# Substitutions in a minibinder against a Knr4/Smi1-like protein

The target is a Knr4/Smi1-like domain-containing protein from Actinomycetes.

Target sequence: MLDELEEALPALRAHRRSDLPPVDWAFIEREVGCAFPADFVELSTYYPPFVLDEFLSVHVPEAGRERNFVSGIRQMTGTLTSLRDDGMSHGHVPSPEPGGLVPWGDSCDGDDFYWRTGGDGPDDWTVLVAGRNDDWCEFRGSLTQYLAGLVKGTVAPDGLPPDFPVDNPTVETN

Starting binder sequence: SKENMTPKEQKEMKKIVIPIIYELGKIKRKLRWLQFNVDLGPEDEKTVRDAVVAIKKLIRRLRKMI

Co-folded model of the target and the binder:
């Protein structure tokens, strides 16, 4: 599941670890109230949270910090709820409302990155970007397909700066 | 608004506002880091959450100016 992303982004692959302790996904899923896409679970197996191109923070959970991950997700969901209550979310709602959003990342430009839930389970979820100019843009694919596509130039950075990411972008970890 | 400015004034304003948006985003990222990495108490959680909401709304408003 990670091969396309790792091939597209050698800077991420350079951070790949085989010695990360397992994340308690049962705890996370119980506390958040949903299962998560298999590609994101696999990402947590090999990678800590990371920042792409000094811009896009991907909030990968860490073993021993599951409560912090859940708290962060709840805080981002609370921000979405506040925007929805003020009529600023373009009709998007938080999970678990039908078709609701689950957050996974944010940027230093104030963009927020979500899955749009639906389909037959988390592996059918798509990516929704609450972008820089109030452009809420959907990518109909998985998180790892989205990231790989941005780096390869096969996915337009809709809602994001047009020059993001640069060629051979950096990846930084905590 | 943009309709009340000359093209030159609009370009000058962008040169100021875009870096402000970037710095606000950096601050928001640090507040997000606290949300994901520190066991905040209820008052501190509220403070950080309110700050993130305010910054996100401010960025949106600043982007509409340009």
């Amino acid at each position: 599941m990670l091969d396309e992303l790792e091939e597209a982004l050698p800077a991420l692959r350079a951070h790949r670890r085989s010695d990360l302790p397992p994340v308690d996904w049962a705890f996370i899923e119980r506390e958040v109230g949903c299962a998560f896409p298999a590609d994101f679970v696999e990402l947590s197996t090999y990678y800590p949270p990371f920042v792409l191109d000094e811009f896009l923070s991907v909030h990968v959970p860490e073993a021993g910090r599951e409560r912090n991950f859940v708290s962060g997700i709840r805080q981002m969901t609370g921000t979405l709820t506040s925007l929805r209550d003020d009529g600023m979310s373009h009709g998007h709602v938080p999970s678990p409302e039908p078709g609701g959003l689950v957050p996974w990342g944010d940027s230093c430009d104030g963009d927020d990155f979500y899955w749009r839930t639906g389909g037959d389970g988390p592996d059918d979820w798509t990516v929704l970007v609450a972008g820089r100019n109030d452009d809420w843009c959907e990518f109909r694919g998985s998180l790892t397909q989205y990231l790989a596509g941005l780096v390869k130039g096969t996915v337009a950075p809709d809602g994001l700066p047009p020059d993001f990411p640069v060629d051979n972008p950096t990846v930084e970890t905590n | 608004s943009k309709e009340n400015m000359t093209p030159k004034e609009q370009k000058e304003m962008k040169k100021i506002v875009i870096p402000i948006i970037y710095e606000l985003g950096k601050i928001k990222r640090k507040l997000r880091w606290l949300q994901f990495n520190v066991d905040l108490g209820p008052e501190d959680e509220k403070t950080v959450r309110d700050a993130v909401v305010a910054i996100k709304k401010l960025i949106r408003r600043l982007r509409k100016m340009i």

All structures and binding effects described here are computed predictions, not measurements.

## Phe36Leu/Val38His/Lys56Pro

For the Phe36Leu/Val38His/Lys56Pro design, predicted binding is weaker than for the starting sequence, which remains the parent. The binder's Phe36 originally lies among target His59, Phe69, Gly72, Ile73 and Met76, while Lys56 pairs with target Asp112. The variant cannot be placed reliably. Losing the aromatic ring and putting proline in a helix are both plausible causes.

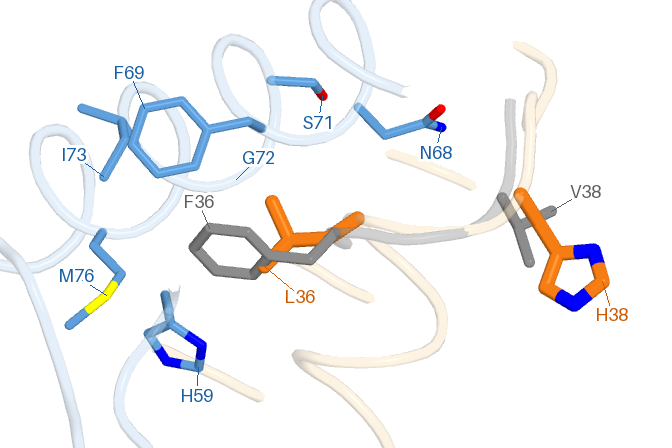
Phe36Leu and Val38His overlaid on the parent's pose near target His59, Asn68, Phe69 and Met76, with old side chains gray, new ones orange and target residues blue. Each close-up shows one of several predicted models, with close polar atoms joined by dashes; the text follows the consensus of the predictions, so the two can differ.

## Arg29Glu

With Arg29Glu, predicted binding stays put. In the binder's first helix, Arg29 hydrogen-bonds to the backbone of target Glu54 and Phe55. Glutamate gives up these bonds but still touches target Cys108, suggesting that they add little net stability. The parent sequence keeps arginine.

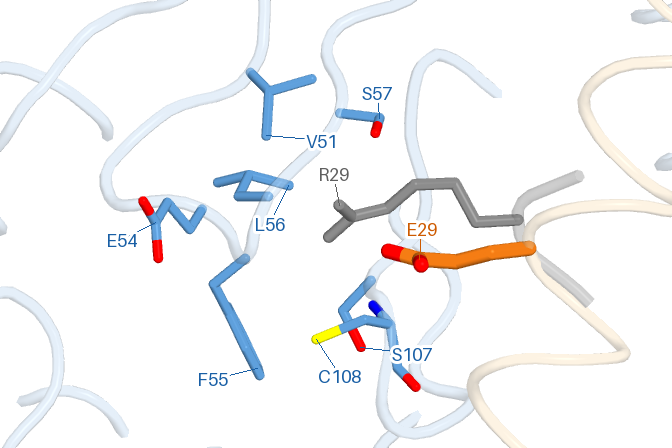
Arg29Glu beside target Glu54, Phe55 and Cys108.

## Arg49Phe

Carrying Arg49Phe, the binder is expected to bind far more readily. Arg49, in the second helix, contacts only target Gln75. Phenylalanine forfeits a hydrogen bond there but spreads across target Gln75, Gly78 and Thr79. Since glycine has no side chain, it probably leaves a shallow patch on the target helix that suits a flat ring. This design becomes the parent sequence.

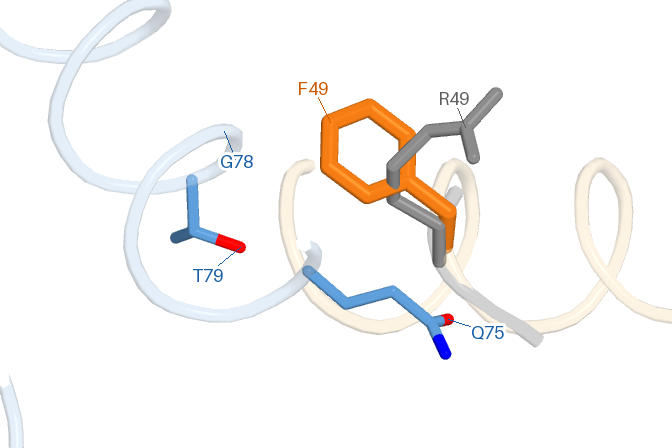
Arg49Phe against target Gln75, Gly78 and Thr79.

## Arg60Leu

The Arg60Leu design is predicted to bind more avidly than the parent sequence. This second-helix position loses a salt bridge to target Asp134 and a hydrogen bond to the backbone of target Met88, yet still rests against that methionine. The binder's Arg63 also escapes a close approach to the like-charged target Arg132. Nonpolar contact and reduced repulsion may outweigh the lost bonds. Leu60 is carried forward.

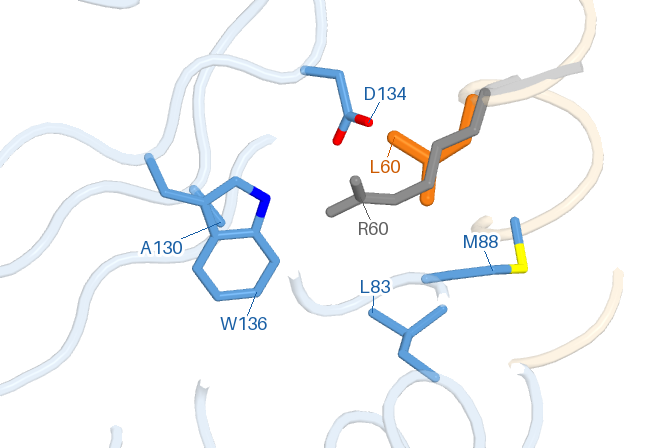
Arg60Leu near target Leu83, Met88 and Asp134.

## Asp39Glu

For the Asp39Glu design, modelled binding is essentially unchanged. Asp39, in the loop between the binder's helices, hydrogen-bonds to target Asn68, whereas the longer glutamate only grazes target Arg67 and Asn68. The bond appears dispensable, and the substitution is not kept.

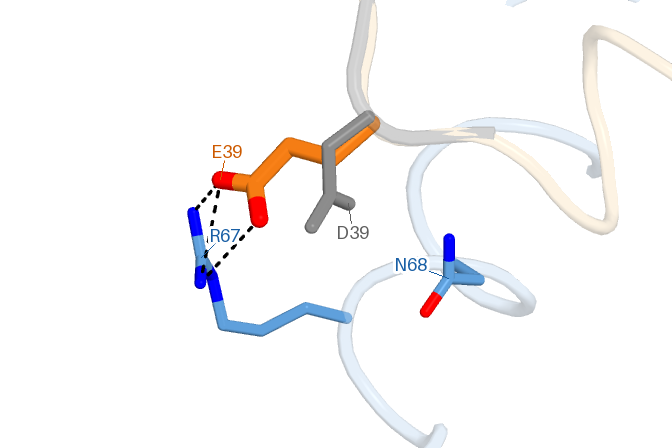
Asp39Glu beside target Arg67 and Asn68.

## Lys28Gly

With Lys28Gly, predicted binding goes down. Lys28, in the first helix, lies against target Gly110 and forms a salt bridge with target Asp112; glycine makes no lasting contact. Removing the whole side chain may cost both packing and helix stability, so charge need not be the explanation. Lys28 stays.

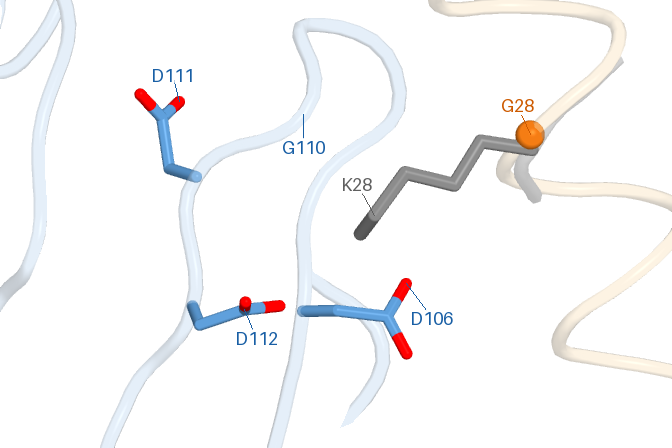
Lys28Gly facing target Gly110 and Asp112.

## Tyr22Ile

Carrying Tyr22Ile, the binder is expected to bind much as before. The first-helix tyrosine leans on target Asp109, while isoleucine merely brushes target Cys108. A ring against this acidic loop residue apparently contributes little. The parent sequence is unchanged.

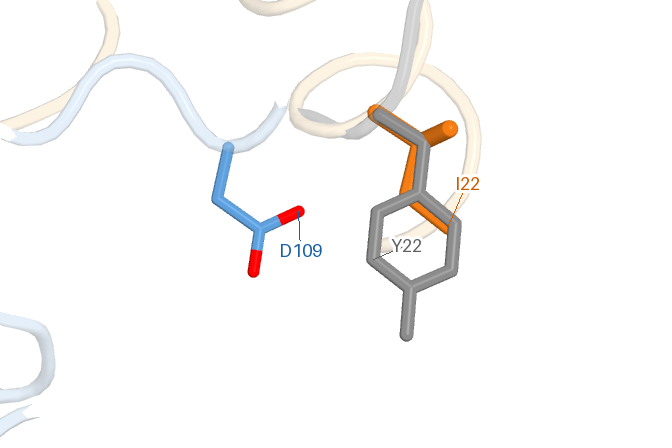
Tyr22Ile next to target Asp109.

## Phe49Ile

The Phe49Ile design is predicted to bind far less avidly than the parent sequence. Isoleucine reaches target Gln75 but not Gly78 or Thr79, and the binder's Arg29 and Arg63 lose salt bridges. Hydrophobicity alone seems insufficient, as a short, branched side chain cannot cover the same surface as a ring. Phe49 is retained.

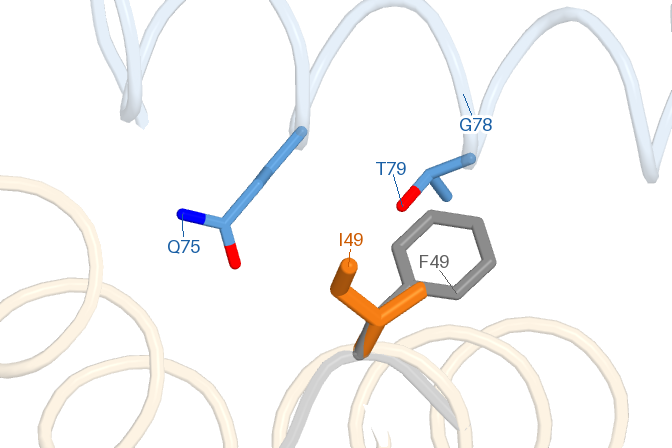
Phe49Ile against target Gln75, Gly78 and Thr79.

## Leu60Val

For the Leu60Val design, computed binding is about the same. Valine preserves the contact with target Met88, which the binder's Arg61 now also touches. Either aliphatic side chain appears adequate here, and the parent sequence keeps leucine.

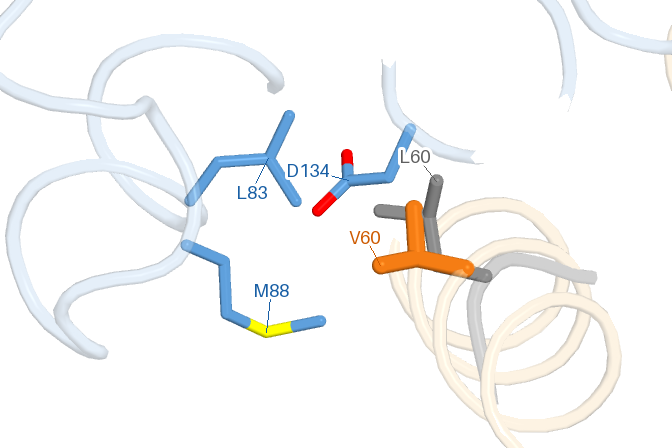
Leu60Val near target Leu83, Met88 and Asp134.

## Asn37Trp/Val38Gln/Asp39His

With Asn37Trp/Val38Gln/Asp39His, predicted binding drops sharply. At the end of the first helix, tryptophan keeps a backbone hydrogen bond to target Arg65 and reaches target Pro49, but loses asparagine's side-chain bond to Arg65. In the binder's loop, Gln38 skims target Asn68 as valine does, and His39 lacks aspartate's bond to it. The binder's Phe36 also parts from target Ile73, so the combination may unsettle nearby packing. No single substitution can be blamed, and none is kept.

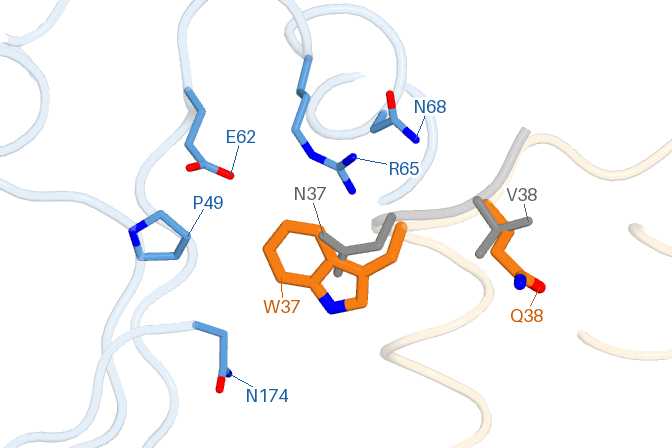
Asn37Trp and Val38Gln near target Pro49, Arg65 and Asn68.

## Ile21Met/Tyr22Asp/Arg63Gln

Carrying Ile21Met/Tyr22Asp/Arg63Gln, the binder is expected to bind more readily. In the first helix, Met21 lies against target Arg132, whereas isoleucine has no stable partner. Asp22 exchanges tyrosine's contact with target Asp109 for a salt bridge to the same arginine.

In the second helix, Gln63 touches target Asn133, giving up arginine's contacts with target Asp109, Asp111 and Arg132. Together, the substitutions plausibly give target Arg132 a more complementary, less positive environment, although their shares cannot be separated. All three enter the parent sequence.

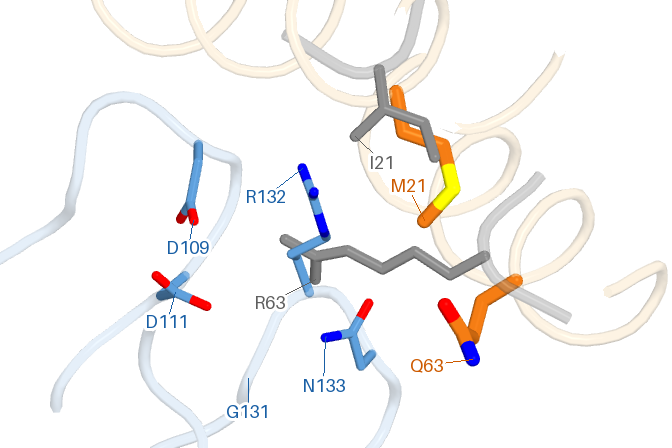
Arg63Gln and Ile21Met around target Asp109, Asp111, Arg132 and Asn133.

## Arg32Asn

The Arg32Asn design is predicted to bind about as well as the parent sequence. From the first helix, Arg32 contacts target Met76 and Asp106, hydrogen-bonds to Thr79 and pairs with Asp112. Asparagine retains only the Asp106 contact. The contacts do not explain why so much can be lost so cheaply. Arg32 stays.

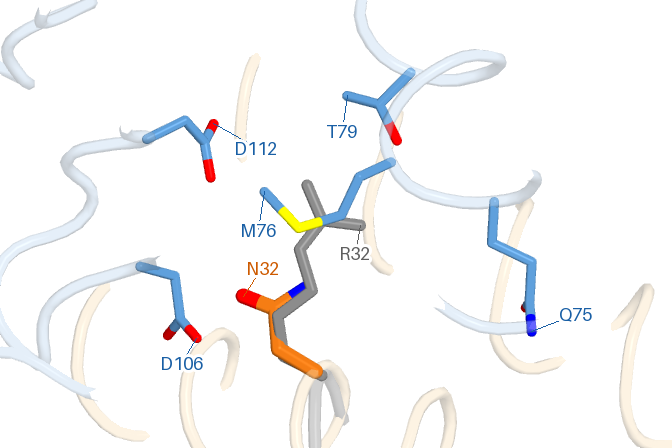
Arg32Asn among target Met76, Thr79, Asp106 and Asp112.

## Phe49Tyr

For the Phe49Tyr design, modelled binding shows no clear change. The ring still covers target Gln75 and Gly78, and tyrosine adds a hydrogen bond to the Gly78 backbone. That bond may only repay the cost of taking the hydroxyl out of water. Phenylalanine is retained.

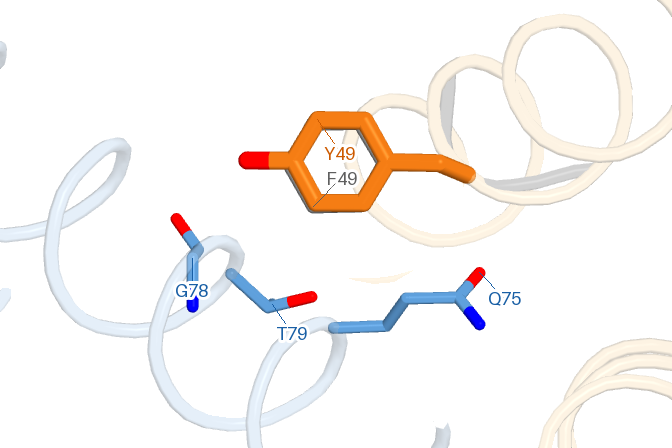
Phe49Tyr against target Gln75, Gly78 and Thr79.

## Arg32Pro/Leu60Val/Arg61Tyr

With Arg32Pro/Leu60Val/Arg61Tyr, predicted binding falls steeply. Pro32 loses arginine's contacts and scarcely reaches target Gln75. Val60 keeps target Leu83 and Met88 but not Asp134, while Tyr61 abandons a salt bridge to target Asp86 and contact with Met88. Because Asn32 and Val60 are each tolerated in earlier designs, helix distortion by proline or the loss of Arg61 is the likelier cause, though neither is isolated. The parent sequence stands.

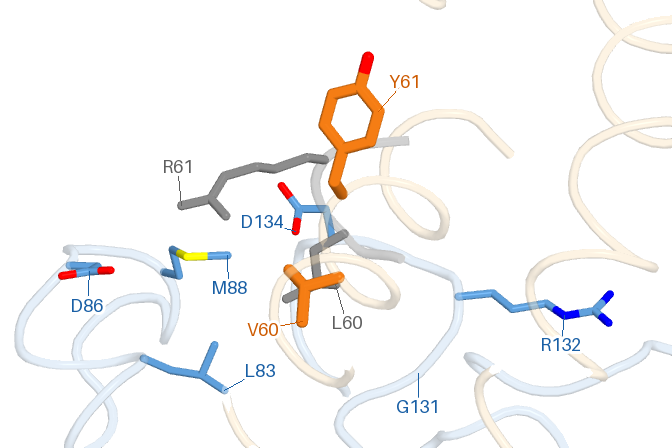
Leu60Val and Arg61Tyr near target Leu83, Asp86, Met88 and Asp134.

## Gly25Tyr

Carrying Gly25Tyr, the binder is expected to bind less readily. Gly25, in the first helix, sits lightly against the target loop around Cys108. Tyrosine adds contacts with target Asp109, Gly110 and Arg132, including a hydrogen bond to the Arg132 backbone. However, the binder's Met21, Lys26 and Arg29 lose interactions with target Arg132, Cys108 and Asp106, respectively. The bulky ring probably disrupts a close fit, and glycine stays.

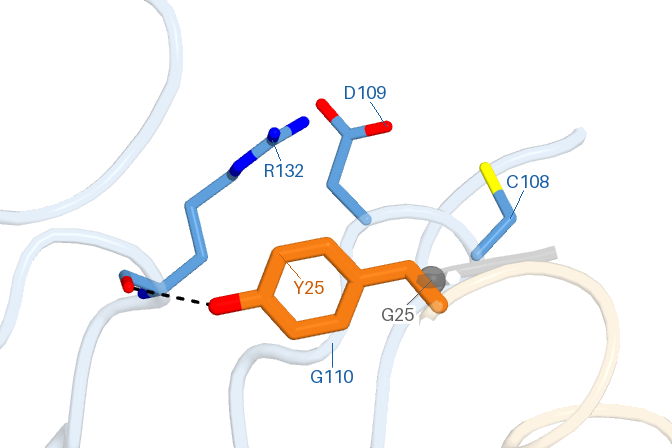
Gly25Tyr beside target Cys108, Asp109, Gly110 and Arg132.

## Gly25Ala/Ile27Val/Lys28Leu

The Gly25Ala/Ile27Val/Lys28Leu design is predicted to bind about as well as the parent sequence. Ala25 touches target Asp109, and binder position 27 remains without a steady partner. Leu28 loses the salt bridge to target Asp112 and only grazes Gly110. Alanine and leucine both favor helices, which may explain the contrast with Lys28Gly, although gains and losses could also cancel. The design is not carried forward.

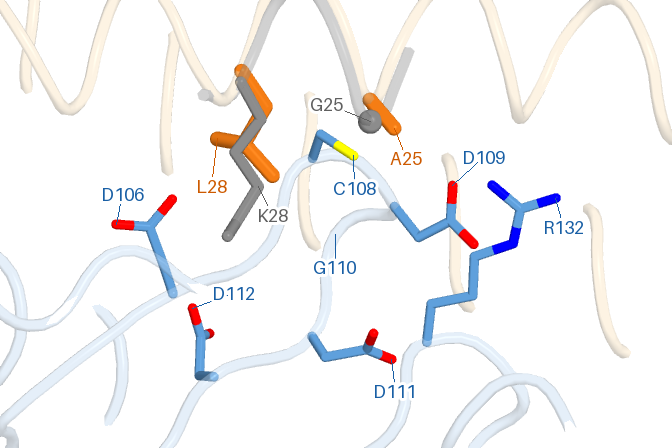
Gly25Ala and Lys28Leu facing target Asp109, Gly110 and Asp112.

## Ile21Met/Tyr22Asp/Arg49Phe/Arg60Leu/Arg63Gln

The best design overall combines these five substitutions. Its interface is modelled with confidence, and its predicted binding is far better than that of the starting sequence.

Final binder sequence: SKENMTPKEQKEMKKIVIPIMDELGKIKRKLRWLQFNVDLGPEDEKTVFDAVVAIKKLILRLQKMI

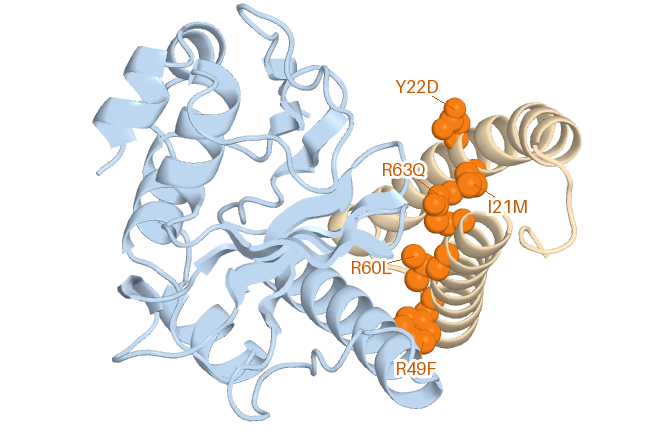
The final complex, with the target pale blue, the binder pale orange and the side chains that differ from the start as orange spheres.

## What the target wants from a binder

The predictions most clearly favor an aromatic ring, phenylalanine or tyrosine, at binder position 49 over target Gln75 and Gly78. At position 60 they favor leucine or valine against target Met88. Around target Arg132 and Asn133, they prefer the binder's Met21, Asp22 and Gln63 as a set.

The modelled interface also rests on the binder's Phe36 in a largely nonpolar site, Asn37 at target Arg65, and Lys56 and Arg61 at target Asp112 and Asp86, although these positions are varied only in combinations. Binder positions 29, 32 and 39 each tolerate a polar replacement.

The predictions disfavor arginine or isoleucine at position 49, bulk at 25 and glycine at 28. They also caution against proline in either helix and against replacing residues 37 to 39 together with larger side chains.